The target is the expansin-like EG45 domain of Arabidopsis thaliana Expansin-A21: EGACGYGDLNKHGYGLATAALSTALFNSGASCGACYEIMCSPNPQGCLSGSIKITATDLCPPGSAWCYLPNKHFDLSLPMFIKIAQVKAKMVPVRYRRVPCAKTGG

The starting binder is an antibody Fv: VH: QVQLVQSGAEVKKPGASVKVSCKASGYTFTDYAINWVRQATGQGLEWMGWIVPENGETGYAQKFQGRVTMTRNTSISTAYMELSSLRSEDTAVYYCARSGGRASSYEFEYWGQGTTVTVSS VL: QSVLTQPPSVSAAPGQKVTISCSGSSSNIGRSNVSWYQQLPGTAPKLLIYDNNRRASGIPDRFSGSKSGTSATLGITGLQTGDEADYYCGTYDYKTDTPGVFGGGTKLTVL

The site spans the target's Asp75–Ser77 strand, a mostly hydrophobic helical patch from Leu78 to Lys88, and loops bearing Leu16, Gly63–Trp66 and Lys90. All structures and rankings here reflect how a prediction model sees the interface; none comes from an experiment. Numbering is sequential along each chain. Antibody residues are marked heavy-chain or light-chain, and unmarked residues belong to the target. Each variant is built from and compared with the parent, the best design so far.

The first variant combines heavy-chain D31M/G101Y with light-chain Y92E. Initially, heavy-chain Asp31 rests against Leu16 and Pro79, heavy-chain Gly101 shares a backbone hydrogen bond with Leu78, and light-chain Tyr92 grazes Lys90. The variant ranks higher and becomes the parent. The methionine keeps both nonpolar neighbours, which probably suit it better, the new tyrosine adds contact with Ser77, and the glutamate forms a salt bridge with Lys90. Their contributions cannot be separated.

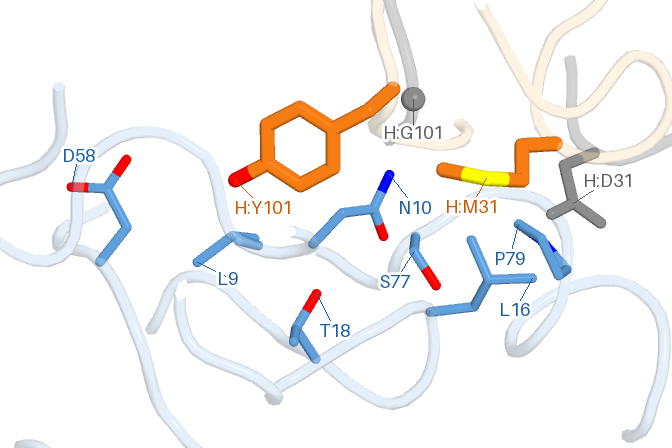
Heavy-chain D31M/G101Y near Leu16, Ser77 and Pro79, with old side chains gray, new ones orange and target residues blue. These views use one predicted model apiece and draw its polar contacts as dashes; the description keeps to bonds found in a majority of the models.

Heavy-chain M31Y comes with light-chain S32D/N52S. The methionine lies against Leu16 and Pro79, the serine brushes Ala65, and the asparagine hydrogen-bonds to the Gly63 backbone. The ranking is about the same, so the parent stays. The tyrosine keeps the methionine's partners, while light-chain Asp32 gains a backbone bond to Gly63 as light-chain position 52 loses its own, possibly an even trade.

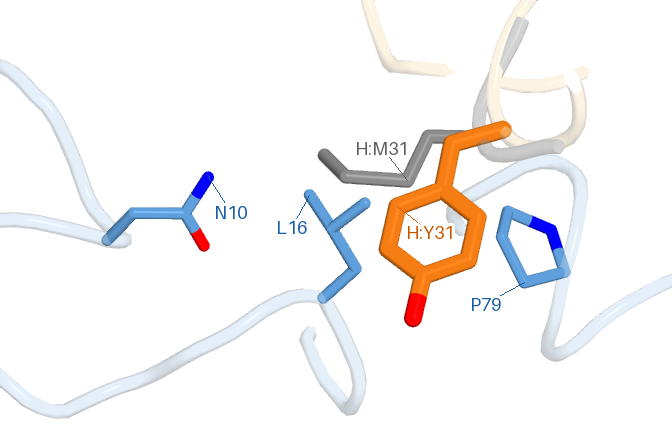
Heavy-chain M31Y beside Asn10, Leu16 and Pro79.

Next, heavy-chain Y101G and light-chain E92Y/P99D restore two starting residues and replace a proline that has no lasting contact. The outgoing tyrosine touches Ser77, and the glutamate pairs with Lys90. This combination ranks higher and is carried forward. Light-chain Asp99 now forms a salt bridge with Lys90, light-chain Asp97 loses its own, and light-chain Tyr92 lies against the lysine. The glycine keeps the backbone bond to Leu78. An acid and an aromatic ring may hold lysine's charged tip and long stem well, though no substitution is isolated.

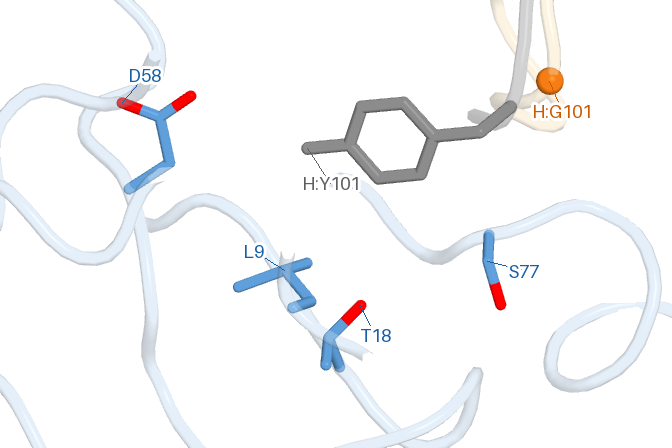
Heavy-chain Y101G near Leu9, Thr18, Asp58 and Ser77.

Heavy-chain E57L/A103Y is paired with light-chain Y92D. The glutamate lies along Gln86–Lys88 and hydrogen-bonds to the backbone of Val87 and Lys88, the alanine sits against Leu78 and Phe81, and the light-chain tyrosine meets Lys90. The result ranks lower. The pose shifts, with the leucine touching only Ile82, the new tyrosine reaching Val87 and Lys90, and the aspartate pairing with Lys90. The glutamate's lost bonds or the added bulk could be responsible.

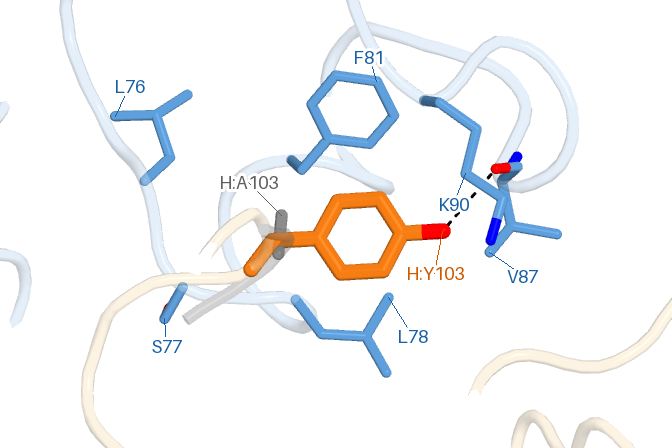
Heavy-chain A103Y among Leu78, Phe81, Val87 and Lys90.

Light-chain N33H replaces an asparagine that leans on Ser64. It ranks level with the parent and is not kept. The histidine contacts Pro61, Gly63 and Ser64 and hydrogen-bonds to this loop's backbone, but the added contacts bring no evident benefit.

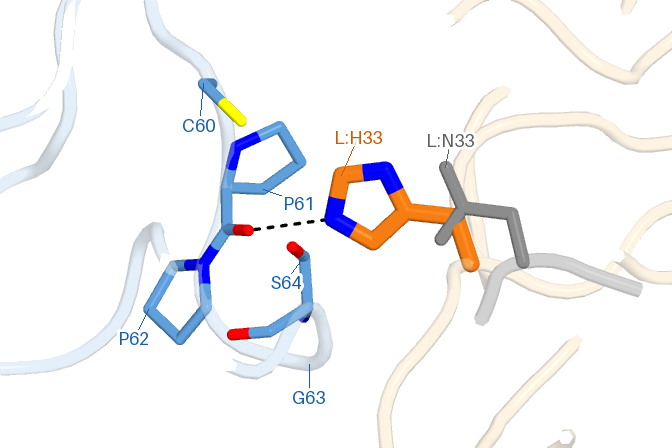
Light-chain N33H beside the Cys60–Ser64 loop.

In heavy-chain R102K/S104R with light-chain Y92E, the original arginine makes a salt bridge with Asp75, the serine hydrogen-bonds to that same acid, and the tyrosine touches Lys90. The ranking hardly moves, and the parent stands. The new lysine preserves the salt bridge. Heavy-chain Arg104 reaches Trp66 and the Lys90 backbone, perhaps offsetting these gains by bringing like charges together, while the glutamate finds no stable partner.

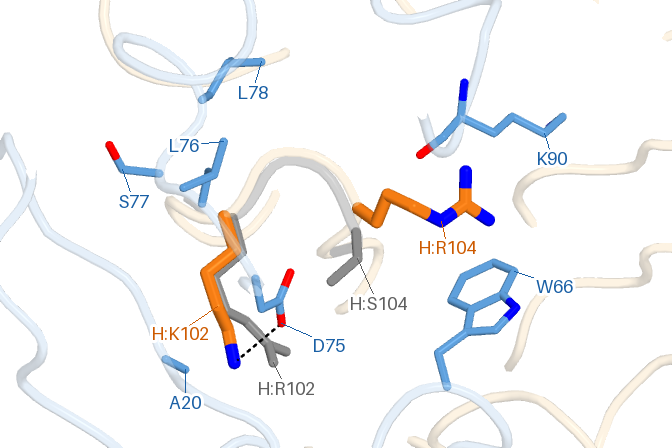
Heavy-chain R102K/S104R near Trp66, Asp75 and Lys90.

Heavy-chain M31Y returns, now with light-chain R54Q/Y94F. The methionine contacts Leu16 and Pro79, the arginine skims Pro61, and light-chain Tyr94 both touches and hydrogen-bonds to Trp66. This variant ranks lower. Heavy-chain Tyr31 retains only Leu16, and neither new light-chain residue holds a contact. Since M31Y was tolerated in other company, the light-chain changes are the likelier cause.

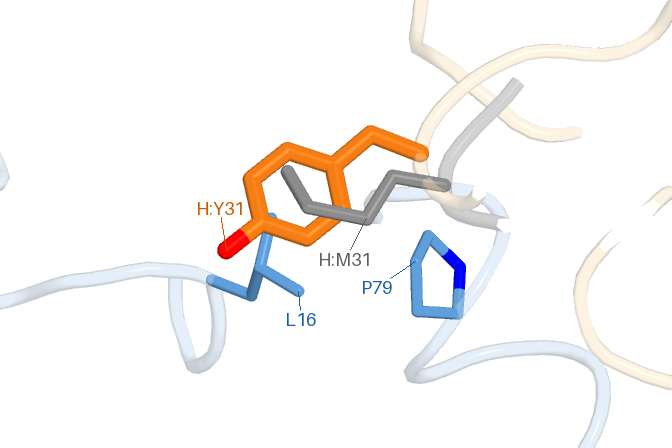
Heavy-chain M31Y with Leu16 and Pro79.

Light-chain N33D puts an acid in place of the asparagine against Ser64. With no real change in rank, it is left behind. The aspartate keeps that contact and bonds to the Ala65 backbone, while heavy-chain Met31 loses Pro79, so gains and losses may cancel.

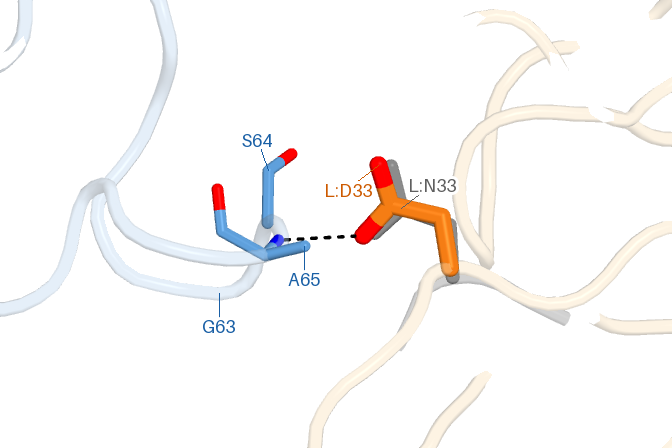
Light-chain N33D beside Gly63, Ser64 and Ala65.

Another variant joins heavy-chain N55T/E57Q to light-chain Y94F. The asparagine only just reaches Ile82, the glutamate bonds to the Val87 and Lys88 backbone, and the tyrosine bonds to Trp66. It ranks far lower. The threonine settles against Ile82 and the phenylalanine touches Trp66 without a hydrogen bond, but the glutamine merely grazes Val87. Losing the glutamate's backbone bonds is a plausible cause, although the other substitutions may contribute.

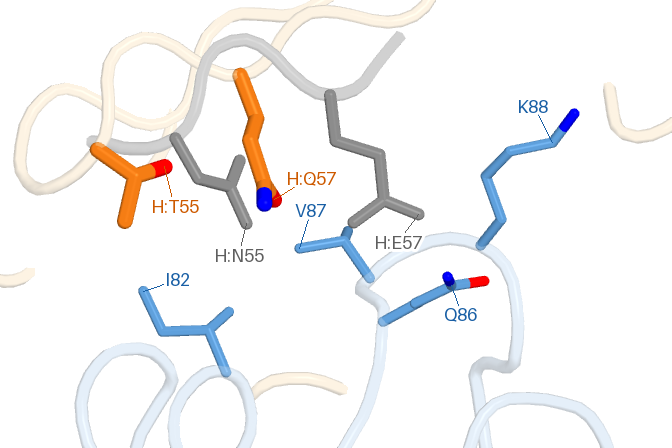
Heavy-chain N55T/E57Q near Ile82, Gln86, Val87 and Lys88.

Heavy-chain A33I enlarges an alanine that scarcely reaches Leu78. Ranking higher, this variant becomes the parent. The isoleucine packs against Leu78 with no other contact changing, which suggests that it fills spare room beside the hydrophobic patch.

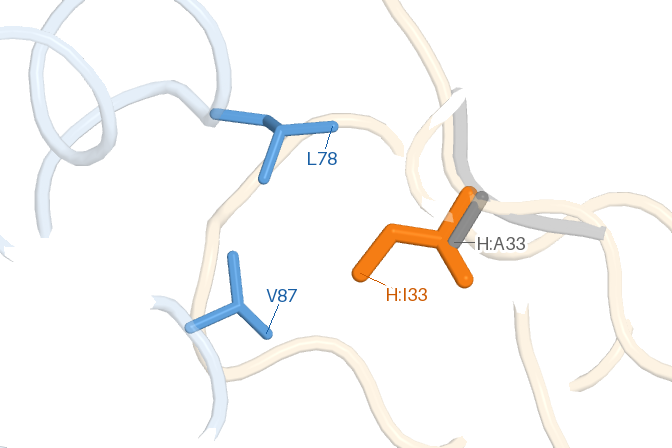
Heavy-chain A33I with Leu78 and Val87.

Heavy-chain Y32H/E54Q and light-chain N33D replace a tyrosine in faint contact with Leu78, a glutamate against Ile82 and the asparagine against Ser64. The variant ranks alongside the parent and is not adopted. The glutamine still meets Ile82, a contact that apparently needs no charge, while the histidine and aspartate make only glancing contacts.

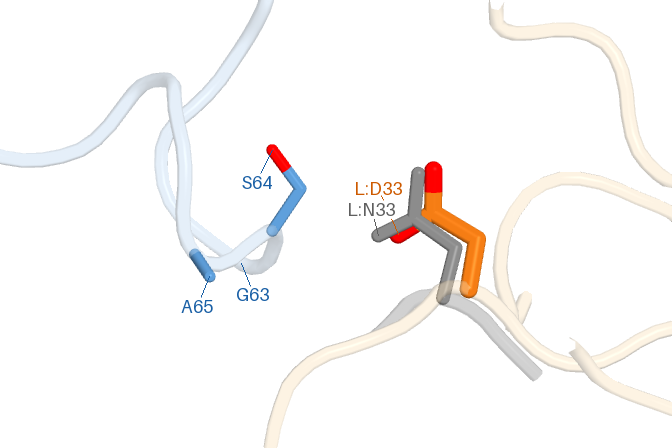
Light-chain N33D near Gly63, Ser64 and Ala65.

Heavy-chain M31R/E57F/S104Y changes the methionine on Leu16 and Pro79, the glutamate along Gln86–Lys88, and the serine bonded to Asp75. It ranks far below the parent. The model cannot place the antibody reliably, so no new contacts can be read. A charge beside nonpolar residues and bulky rings at two hydrogen-bonding positions are all possible causes.

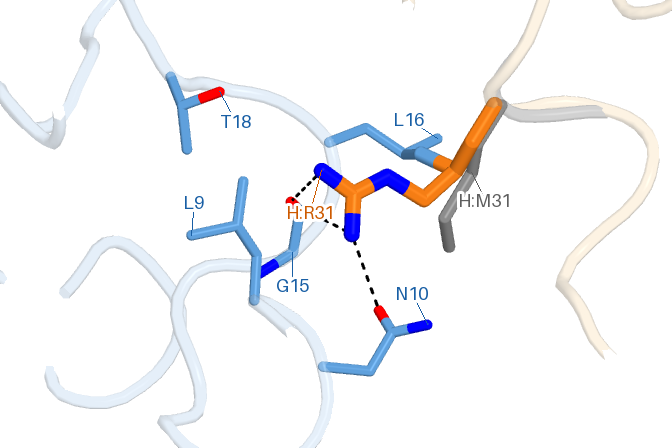
Heavy-chain M31R near Leu9, Asn10 and Leu16, with the parent laid onto the variant's pose.

Heavy-chain V52F puts a ring where valine touches Ile82 and Val87. The substitution ranks lower. Phenylalanine keeps both partners and adds Leu78, but heavy-chain Glu54 loses Ile82, and heavy-chain Glu57 loses Gln86 and its bond to Val87. The ring probably pushes its neighbours out of position.

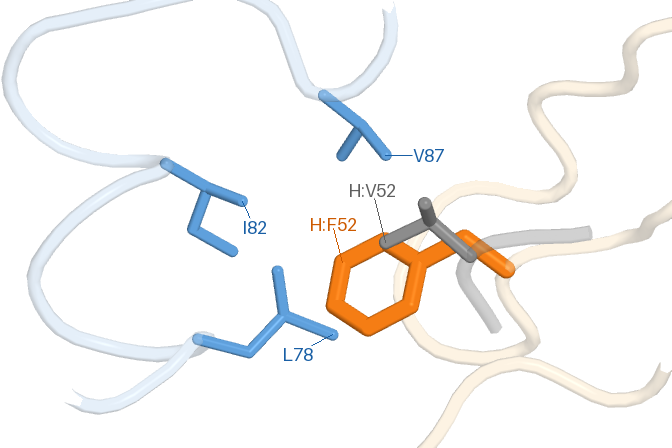
Heavy-chain V52F among Leu78, Ile82 and Val87.

With heavy-chain W50V/E57A/S104K, the outgoing tryptophan and glutamate both contact Val87 and Lys88, and the serine bonds to Asp75. The ranking is far lower. No dependable pose emerges, so the explanation is tentative: shrinking two side chains may strip support from the same stretch of the target.

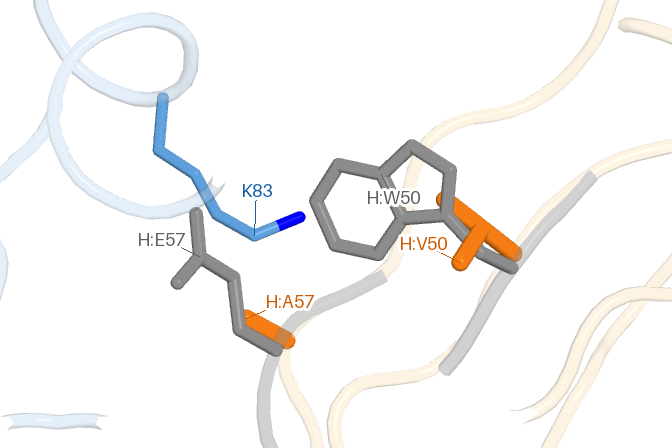
Heavy-chain W50V/E57A with Lys83, the parent superimposed on the variant's pose.

Heavy-chain Y32H, now alone, replaces the tyrosine that brushes Leu78. The rank is essentially unchanged, and so the parent remains. Histidine touches Leu78 just as lightly, suggesting that this position contributes little.

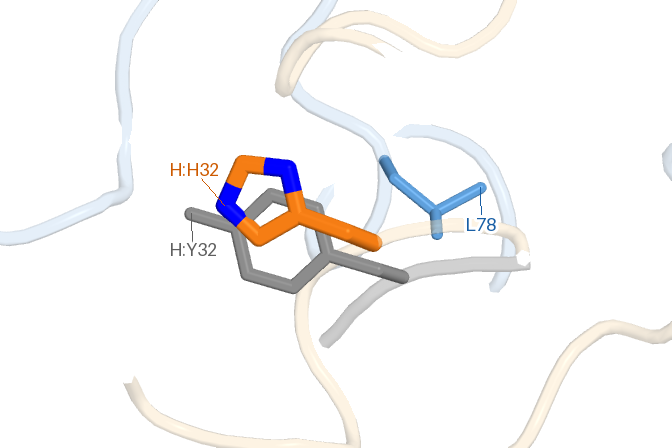
Heavy-chain Y32H beside Leu78.

Light-chain R31G removes the side chain of a residue in marginal contact with Ala65. It ranks about even and is not retained. Glycine is equally marginal there, so the arginine appears dispensable.

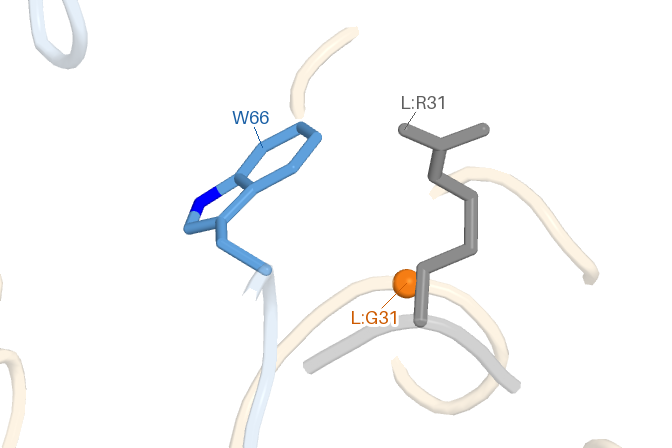
Light-chain R31G near Trp66.

Heavy-chain M31Y is then combined with light-chain N33D/R54Q. The methionine rests on Leu16 and Pro79, the asparagine on Ser64, and the arginine grazes Glu1 and Asp58. This variant ranks on a par with the parent, which stays. The tyrosine keeps both partners, the aspartate bonds to Ser64 and the Ala65 backbone, and the glutamine has no lasting contact. Heavy-chain Arg102 loses Asp75 at no net cost. By comparison, light-chain Y94F becomes the suspect in the earlier drop with heavy-chain M31Y and light-chain R54Q, though the backgrounds differ.

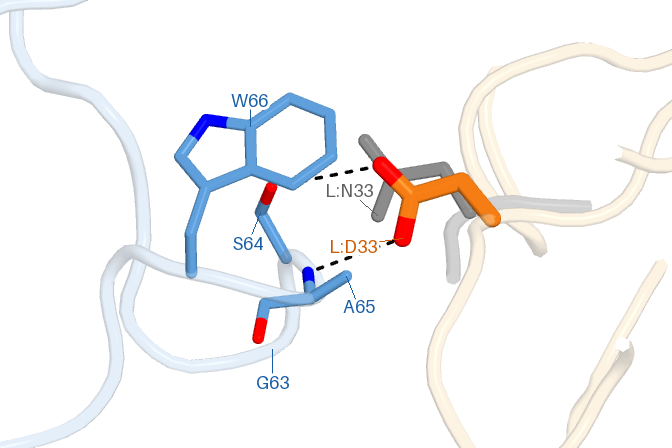
Light-chain N33D along Gly63–Trp66.

Heavy-chain E57Q, on its own, turns the acid bonded to the Val87 and Lys88 backbone into an amide of similar size. It ranks far lower. Glutamine keeps only the Val87 bond, and heavy-chain Trp50 loses Lys88. A carboxylate has two oxygens to accept hydrogen bonds from backbone NH groups, whereas an amide has one, which probably explains the large effect.

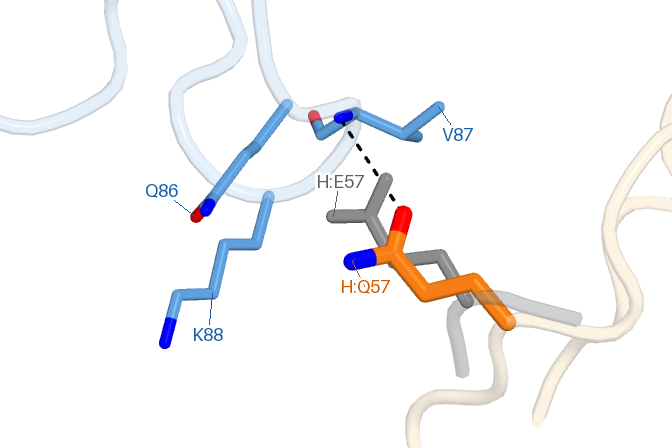
Heavy-chain E57Q beside Gln86, Val87 and Lys88.

Heavy-chain T58G/A103V comes with light-chain N33T. The heavy-chain threonine skims Lys88, the alanine bonds to the Leu76 backbone while touching Leu78 and Phe81, and the asparagine meets Ser64. Together they rank lower. Valine keeps the alanine's contacts, the glycine backbone bonds to Lys88, and the new threonine touches Pro61. Heavy-chain Arg102 switches its salt bridge from Asp75 to Asp58. The bulkier valine may disturb its loop, but the contacts do not clearly explain the drop.

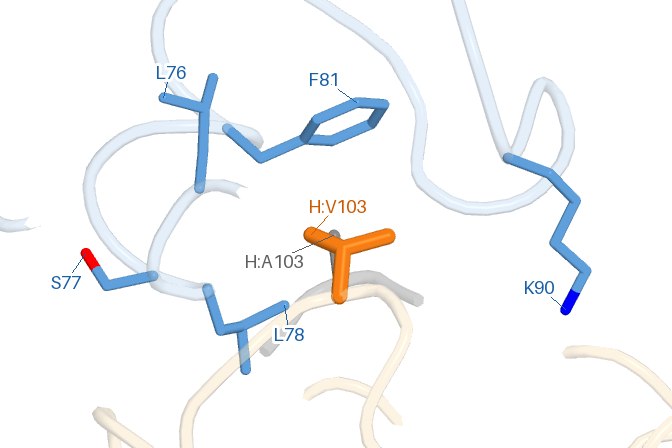
Heavy-chain A103V among Leu76, Ser77, Leu78 and Phe81.

The best design overall carries heavy-chain D31M/A33I and light-chain P99D. It ranks far higher than the start, and its interface is predicted with moderate confidence.

Its sequence is: VH: QVQLVQSGAEVKKPGASVKVSCKASGYTFTMYIINWVRQATGQGLEWMGWIVPENGETGYAQKFQGRVTMTRNTSISTAYMELSSLRSEDTAVYYCARSGGRASSYEFEYWGQGTTVTVSS VL: QSVLTQPPSVSAAPGQKVTISCSGSSSNIGRSNVSWYQQLPGTAPKLLIYDNNRRASGIPDRFSGSKSGTSATLGITGLQTGDEADYYCGTYDYKTDTDGVFGGGTKLTVL

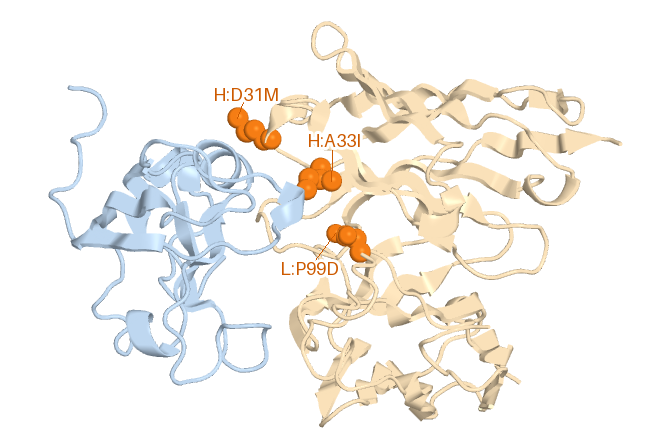
The final complex, with the target pale blue, the antibody pale orange and side chains that differ from the start as orange spheres.

The predictions most clearly favor glutamate at heavy-chain position 57, bonded to the backbone of Val87 and Lys88. Every variant that replaces it ranks lower, even with glutamine as the only change. Around Leu78, Ile82 and Val87, they favor hydrophobic side chains sized to the space: heavy-chain Ile33, Trp50 and Val52. Heavy-chain Met31 covers Leu16 and Pro79, where tyrosine can also be tolerated.

Heavy-chain Gly101 and Ala103 pair with the target backbone at Leu78 and Leu76, while heavy-chain Arg102 and Ser104 offer Asp75 a positive charge and a hydrogen bond, with some room for change. At Lys90, the favored arrangement is an acid at light-chain position 99 alongside light-chain Tyr92, although this is only seen among combined substitutions.

The predictions argue against phenylalanine at heavy-chain position 52 and, less certainly, against enlarging heavy-chain Ala103 or removing the hydroxyl of light-chain Tyr94. Extra hydrogen bonds to the Pro61–Ala65 loop bring no predicted gain.